The target is DNA endonuclease VII, possibly represented here by a single domain. The binder is an antibody Fv that meets it at a largely helical site with adjoining loops.

Target sequence: MKLKNAQLAPIRIQMRAKQGGLCAVCQLPVPLDNAVLDHCHRHGALRGVLHRSCNSMLGVLENNRGRYGLGDDTQFSAFLTHAAAYIIRHKEPQTKFLHPTFLTEDEKRLKRNEKARKKRATSPAKVSK

Starting Fv: VH: QVQLLQGGAGLLKPSETLSLTCAVYGGSIRDLSISWIRQPPGKGLEWIGEIIAAVLISYNPSLESRISISVDTSKNQVFLRVRFVTAADTAVYFCSGFYQSEESGEYIYIWGQGTMVTVSS VL: DIVMTQSPLSLPVTPGEPASISCRSSQSLLPRIRRLTLVWYLQKPGQAPHLLIYLVSNRASGVPGRFSGSGSGTDFTLKISRVEVEDVGVYYCMQNSLYSQTFGQGTKLEIK

Predicted complex (target, then binder):
Amino acid sequence: MKLKNAQLAPIRIQMRAKQGGLCAVCQLPVPLDNAVLDHCHRHGALRGVLHRSCNSMLGVLENNRGRYGLGDDTQFSAFLTHAAAYIIRHKEPQTKFLHPTFLTEDEKRLKRNEKARKKRATSPAKVSK
Amino acid sequence: QVQLLQGGAGLLKPSETLSLTCAVYGGSIRDLSISWIRQPPGKGLEWIGEIIAAVLISYNPSLESRISISVDTSKNQVFLRVRFVTAADTAVYFCSGFYQSEESGEYIYIWGQGTMVTVSS
Amino acid sequence: DIVMTQSPLSLPVTPGEPASISCRSSQSLLPRIRRLTLVWYLQKPGQAPHLLIYLVSNRASGVPGRFSGSGSGTDFTLKISRVEVEDVGVYYCMQNSLYSQTFGQGTKLEIK
Repeated sequence: MKLKNAQLAPIRIQMRAKQGGLCAVCQLPVPLDNAVLDHCHRHGALRGVLHRSCNSMLGVLENNRGRYGLGDDTQFSAFLTHAAAYIIRHKEPQTKFLHPTFLTEDEKRLKRNEKARKKRATSPAKVSK
Repeated sequence: QVQLLQGGAGLLKPSETLSLTCAVYGGSIRDLSISWIRQPPGKGLEWIGEIIAAVLISYNPSLESRISISVDTSKNQVFLRVRFVTAADTAVYFCSGFYQSEESGEYIYIWGQGTMVTVSS
Repeated sequence: DIVMTQSPLSLPVTPGEPASISCRSSQSLLPRIRRLTLVWYLQKPGQAPHLLIYLVSNRASGVPGRFSGSGSGTDFTLKISRVEVEDVGVYYCMQNSLYSQTFGQGTKLEIK
């Protein structure tokens, strides 16, 4: 059964209360003025009340999952389930080895110095035309 | 100050349809979640179903084929129908309301007085 | 489908002593599912249930301080620090989610 727009606000208020005033995704308090009523884009049914930002981020993830090879529900669910713990575990270095694309402050400084020497050596102003 | 008053027939024969009414006073059914709950004599509480904000309906899966919940918003009333009753449907039937107080932020759970329903043999 | 399991089902106590009732849910919060909203009710003989605790640990207005709720995940507890004669009745836990409500079997508290 499709809802009418006039029905949405009372539903959002009641659903938010049944969720204990917490966003259904991040589990943190969601003020009523920042609460949105989410639905599944596949089947249209209501899901829960989210922060506006959580709803937007979930939309980005769901709309782009296929583009990045996560179209399989099992893999997508596993990725979402474990991603937060993975990121939190690696807030601090777990190894002393750094990826070659990462530049330390010393490496950034050396790169800036090299660029400045090359610019002086090739400056058109010394040629004077 | 929301109150729930129950009405409806309490004595039925097997295969008849049970019809119960939950009238809401002191608040709008659009601002509440109303549940139907039953309790067979000497037994525990069993949730039958719920209507949220006079619109969203959910049923206990074990009963879903036989029950319906509906509303009359002009009368501020919620209805329960249970089809094809048997002796197993004999119970006290309650309606219960849920909402969050705007003033205190408290969660309010209120109950009607209950209606004894007996299904004779 | 969430099943709520209470223990014990019968709890005889002496007035003045503590009491504890356990409630276990068959499901915890899943990463993408709303958390369980756990409620405790007391049903005195001949009455409708009345609210004791909402949202796991919040006492309802008018409920004596000797009642407390706690728990997380799948395991929840109602404690009465000093049982009084007026506390006799059947205690129910209930989960109140967006799509269902389910009750535990009830715990009958009686005076020895």

Numbering runs sequentially along each chain. Binder residues are marked HC (heavy chain) or LC (light chain), and unmarked residues belong to the target. All structures and binding outcomes are computed, and none has been checked by experiment.

The site follows a helix from Q7 to Q19, continues through the loop from G20 to Q27, and takes in L46 and R47. In the starting design, CDR-H2 lies along the helix, CDR-H1 hydrogen-bonds to Q14, and both third CDRs converge on K18, which forms a salt bridge with HC E50. Each round modifies the reference, the best design so far, beginning with this one.

Round 1 combines HC F98→D and LC Y99→K. The phenylalanine in CDR-H3 rests against A17 and K18, while the tyrosine in CDR-L3 hydrogen-bonds to the backbone of L46 and R47. With these changes included, the binder is predicted to underperform the reference. HC D98 forms a salt bridge with K18 and a backbone hydrogen bond to Q14, but LC K99 finds no lasting partner, and the backbone bonds from HC D31 to Q14 and LC S97 to K18 disappear. The added charge pair apparently cannot repay these losses and the removal of the aromatic rings.

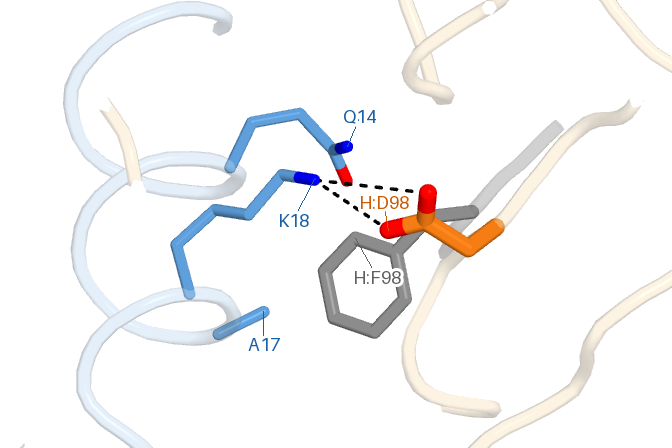
HC F98→D beside target Q14, A17 and K18, with the old side chain gray, the new one orange and target residues blue. The close-ups each come from a single predicted structure, whose polar contacts are dashed; the discussion ignores those that don't recur across predictions.

Round 2 tries HC F98→W, LC R34→N and LC N96→Y. Besides the phenylalanine, this replaces an arginine that grazes Q27 and an asparagine hydrogen-bonded to K18. Benchmarked against the reference, the variant ranks about equally for predicted binding and is not retained. HC W98 still covers A17 and K18, LC Y96 leans on K18, and LC N34 is out of contact. LC L98 gains a backbone bond to K18, while HC D31 loses its bond to Q14 and HC Y107 releases G20 and G21. Tryptophan seems able to stand in for phenylalanine, with gains and losses roughly cancelling.

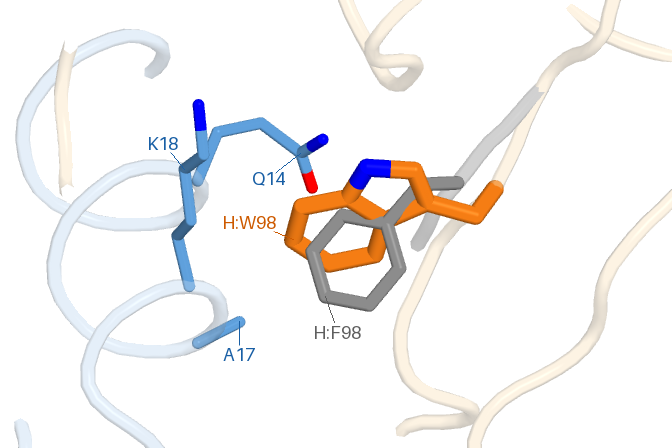
HC F98→W with target Q14, A17 and K18.

Round 3 introduces HC F98→H, LC L29→F and LC Y99→E. The leucine has no persistent target contact, whereas the other two residues engage A17/K18 and L46/R47, respectively. The variant is predicted to associate far less readily than the reference. It cannot be placed reliably, so its contacts offer no explanation. Plausibly, histidine is too small and polar to replace phenylalanine, and glutamate cannot reproduce the tyrosine's backbone bonds.

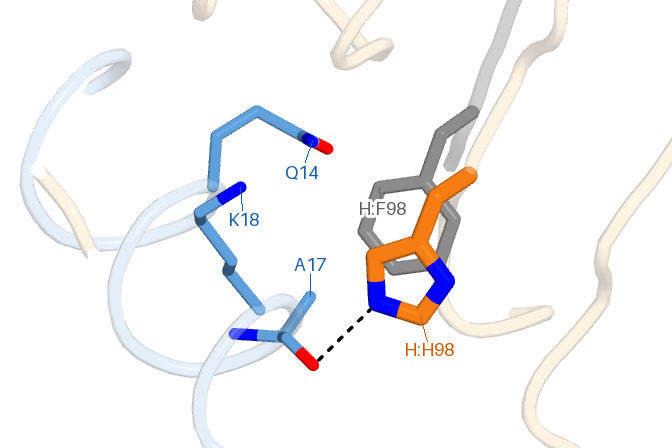
HC F98→H near target Q14, A17 and K18.

Round 4 pairs HC S33→M with LC Y99→E. The serine in CDR-H1 bonds to Q14 through both backbone and side chain, and the tyrosine again starts out bonded to L46 and R47. Against the reference, the pair likely loses on binding in the prediction. No dependable bound arrangement emerges. Methionine lacks the serine's hydroxyl and may crowd Q14, although the glutamate could equally be responsible.

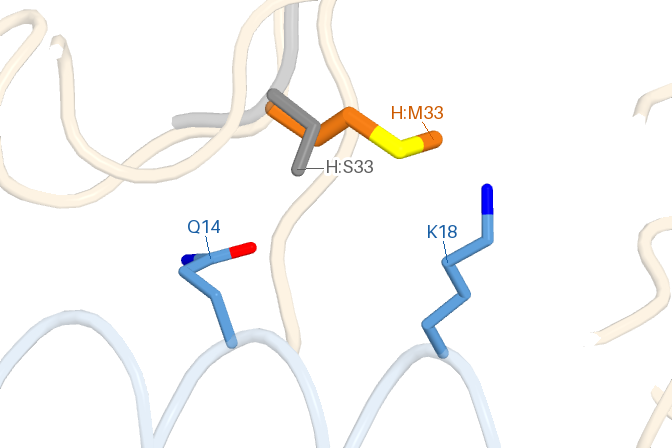
HC S33→M with target Q14 and K18.

Round 5 makes HC A54→G, HC S104→T and LC I33→N. Neither HC residue holds the target, and the CDR-L1 isoleucine only skims A24 and Q27. The model indicates improved binding, and all three changes enter the reference. The HC positions remain out of contact and LC N33 is just as peripheral as its predecessor, so the contacts do not explain the gain.

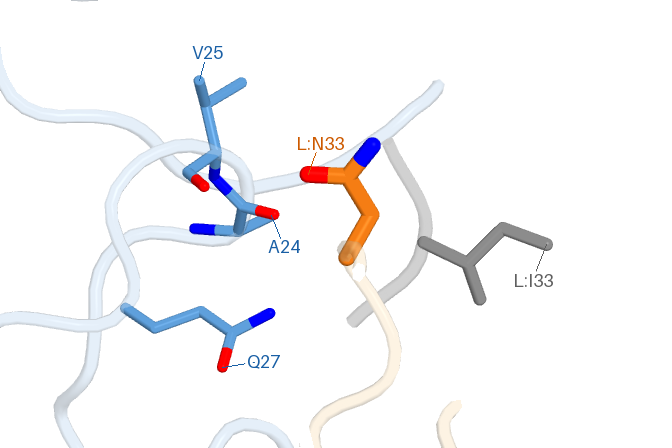
LC I33→N beside target A24, V25 and Q27.

Round 6 tests HC D31→N, HC S33→A and LC S97→V. In the current reference, the aspartate only brushes Q14, HC S33 hydrogen-bonds to it, and the backbone of LC S97 bonds to K18. This form is predicted to perform worse than the reference. HC N31 makes a backbone bond to Q14, but HC A33 and LC V97 keep only slight contact with the target. Losing the serines' bonds probably outweighs the new one.

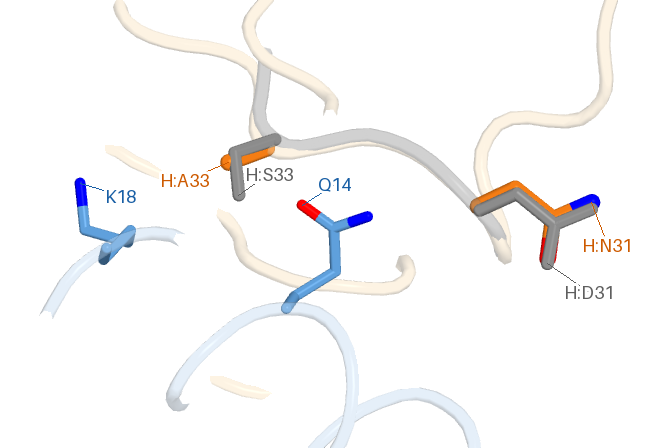
HC S33→A and HC D31→N with target Q14 and K18.

Round 7 brings together HC Y99→W, LC P31→G and LC R35→I. The HC tyrosine lightly touches Q14 and the proline lightly touches Q27. The arginine, initially against L22, now has no stable contact. With this set in place, the binder is expected to outbind the reference, and the changes are carried forward. LC I35 nestles against Q19, L22 and Q27, the backbone of LC G31 bonds to Q27, and HC L56 gains contact with M15, while HC W99 stays marginal. A compact hydrophobic side chain plausibly suits the surface around L22, and glycine may free CDR-L1 to approach it.

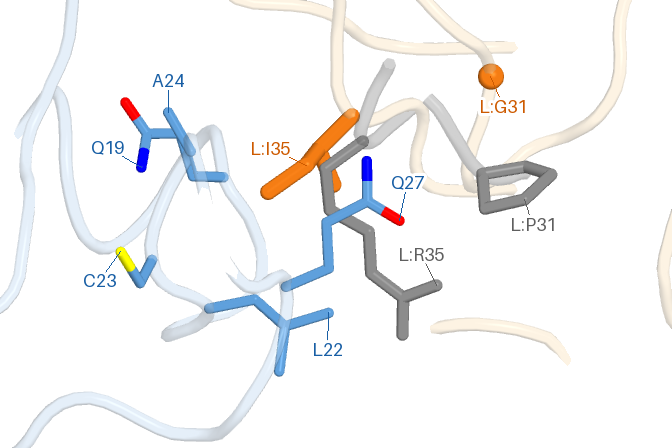
LC R35→I and LC P31→G with target Q19, L22, C23, A24 and Q27.

Round 8 applies HC Y107→T and LC I35→N. The CDR-H3 tyrosine lies over A17 and G20 and bonds to the backbone of A17 and G21, and the isoleucine occupies the L22 patch. Compared with the reference, the variant ranks far lower for predicted binding. Both new residues lose hold of the target, and HC L56 leaves M15 and L46, although LC L55 reaches G20. Threonine is presumably too short to reach the backbone, and asparagine too polar for the patch.

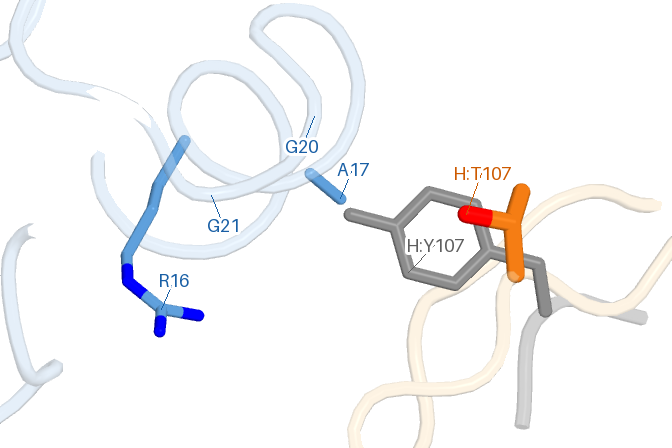
HC Y107→T near target R16, A17, G20 and G21.

Round 9 consists of HC D31→N, HC L32→D and LC S97→H. Both HC residues sit at the fringe of Q14, and the serine's backbone bonds to K18. The modelled variant associates less readily than the reference. LC H97 preserves that bond and the HC replacements stay marginal. LC Y99 picks up M15 and the L46/R47 backbone, but HC L56 withdraws from I11 and M15. That lost hydrophobic contact may account for the decline, perhaps because a charge at HC 32 disturbs the neighboring loops.

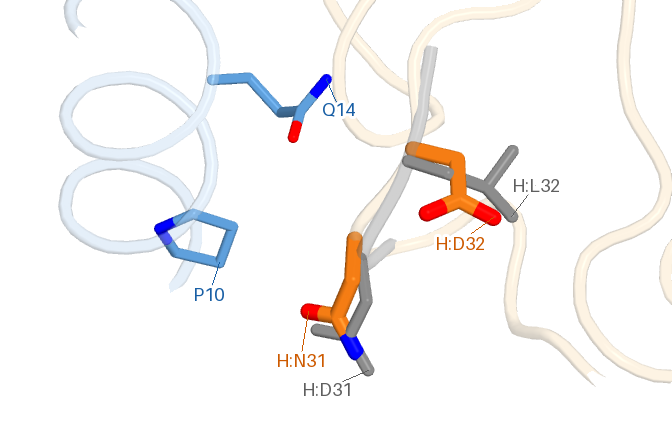
HC D31→N and HC L32→D with target P10 and Q14.

Round 10 joins HC Q100→I to LC N96→W. The glutamine grazes R16 and A17, and the asparagine hydrogen-bonds to K18. The prediction is that the pair likely binds less well than the reference. HC I100 settles against A17 and LC W96 against K18, with further contacts from LC L55 and LC L98. However, HC F98 shifts from K18 to Q14, and HC Y107 lets go of G20 and G21. The added bulk appears to displace existing contacts. HC Y107 suffers the same loss alongside LC Y96 in round 2, though that variant holds level overall.

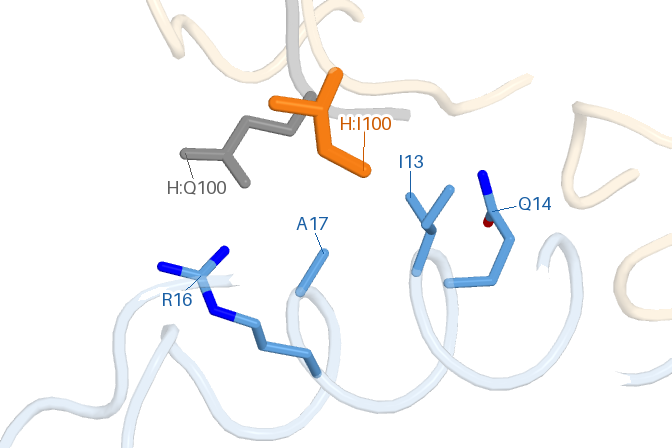
HC Q100→I with target I13, Q14, R16 and A17.

Round 11 makes HC F98→G and LC Q101→F, replacing the ring over A17 and K18 and a glutamine at the edge of K18. The computed result is severely impaired binding relative to the reference. The complex has no trustworthy geometry to inspect. Glycine would likely leave a cavity beside the helix, and the new phenylalanine might crowd K18.

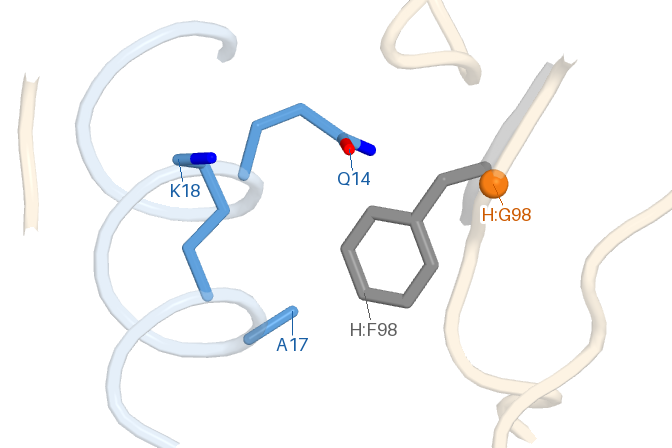
HC F98→G beside target Q14, A17 and K18.

Round 12 combines HC S33→T and LC N96→Q, whose original residues hydrogen-bond to Q14 and K18, respectively. This form is predicted to perform better than the reference and replaces it. HC T33 bonds to Q14 through both side chain and backbone, while LC Q96 only brushes K18. LC R34 gains a backbone bond to Q27, and HC L56 loses M15. Threonine keeps the hydroxyl that alanine and methionine lack, and its methyl may steady the loop, but the two changes cannot be credited separately.

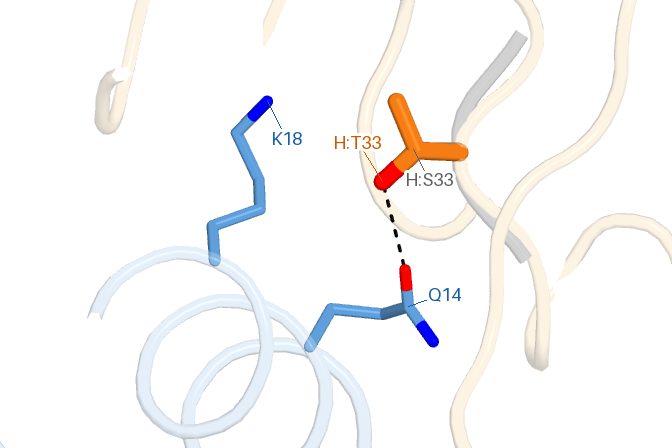
HC S33→T with target Q14 and K18.

Round 13 introduces HC T33→Y, HC I52→E and LC Y99→E. The threonine bonds to Q14, the CDR-H2 isoleucine presses against Q14 and K18, and the tyrosine now only skirts M15, K18 and L46. Carrying these changes, the binder is expected to fall far short of the reference. No binding mode is predicted with confidence. Tyrosine is probably too large for HC 33, and glutamate at HC 52 would put a charge into a close nonpolar contact near HC E50.

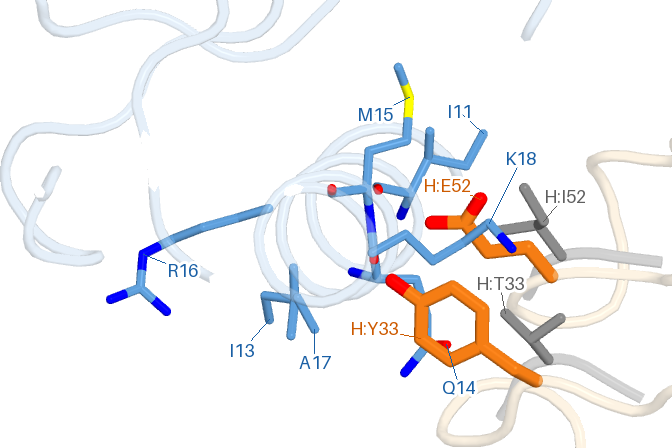
HC T33→Y and HC I52→E, laid onto the earlier design's pose, with target I11 and I13 through K18.

Round 14 tests HC R30→L, HC F98→T and LC R34→Q. HC R30 just reaches P10, HC F98 covers A17 and K18, and the backbone of LC R34 bonds to Q27. Set against the reference, the variant ranks much lower for predicted binding. HC L30 remains peripheral, HC T98 merely grazes Q14, LC Q34 loses the bond to Q27, and HC Y107 comes off G20. Loss of the ring is a likely contributor, since every variant with a smaller, less hydrophobic residue at HC 98 fares worse.

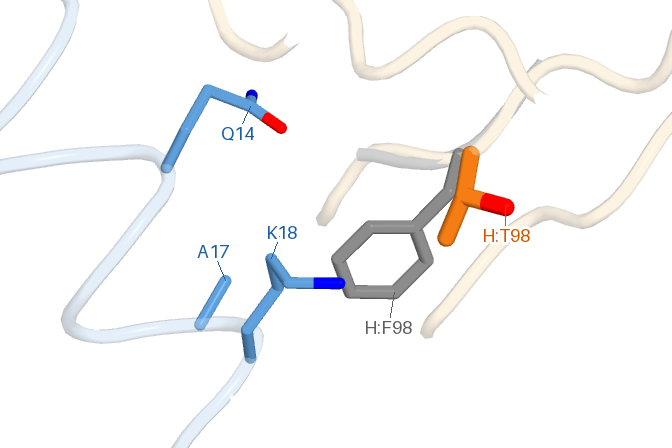
HC F98→T near target Q14, A17 and K18.

The best design is the one from round 12. It carries HC S33→T, A54→G, Y99→W and S104→T, together with LC P31→G, I33→N, R35→I and N96→Q. Its predicted binding is far better than that of the starting Fv, and its interface is modelled with moderate confidence.

Final Fv: VH: QVQLLQGGAGLLKPSETLSLTCAVYGGSIRDLTISWIRQPPGKGLEWIGEIIAGVLISYNPSLESRISISVDTSKNQVFLRVRFVTAADTAVYFCSGFWQSEETGEYIYIWGQGTMVTVSS VL: DIVMTQSPLSLPVTPGEPASISCRSSQSLLGRNRILTLVWYLQKPGQAPHLLIYLVSNRASGVPGRFSGSGSGTDFTLKISRVEVEDVGVYYCMQQSLYSQTFGQGTKLEIK

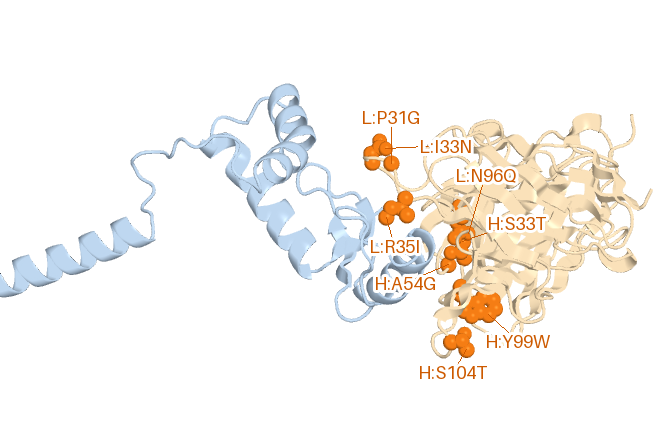
The whole final complex, with the target pale blue, the binder pale orange and side chains that differ from the start as orange spheres.

The predictions favor a binder that grips the helix at Q14 and K18 and extends onto the following loop, although the grouped changes leave each position's role an inference. Q14 suits a small hydroxyl residue at HC 33. A17 and K18 suit a large hydrophobic ring at HC 98, with HC E50 supplying the countercharge and LC S97 a backbone bond. Tyrosine at HC 107 reaches the backbone of A17 and G21, while the nonpolar HC I52, A53, V55 and L56 cover the helix back to Q7. Around L22 and Q27, the favored combination is isoleucine at LC 35 and glycine at LC 31, with CDR-L1 backbone bonds to Q27.

The predictions argue against small or polar residues at HC 98, a short side chain at HC 107, asparagine at LC 35, and bulk or loss of the hydroxyl at HC 33. Charged residues at HC 52 or LC 99 appear only in weaker variants, and large rings at LC 96 bring no predicted gain.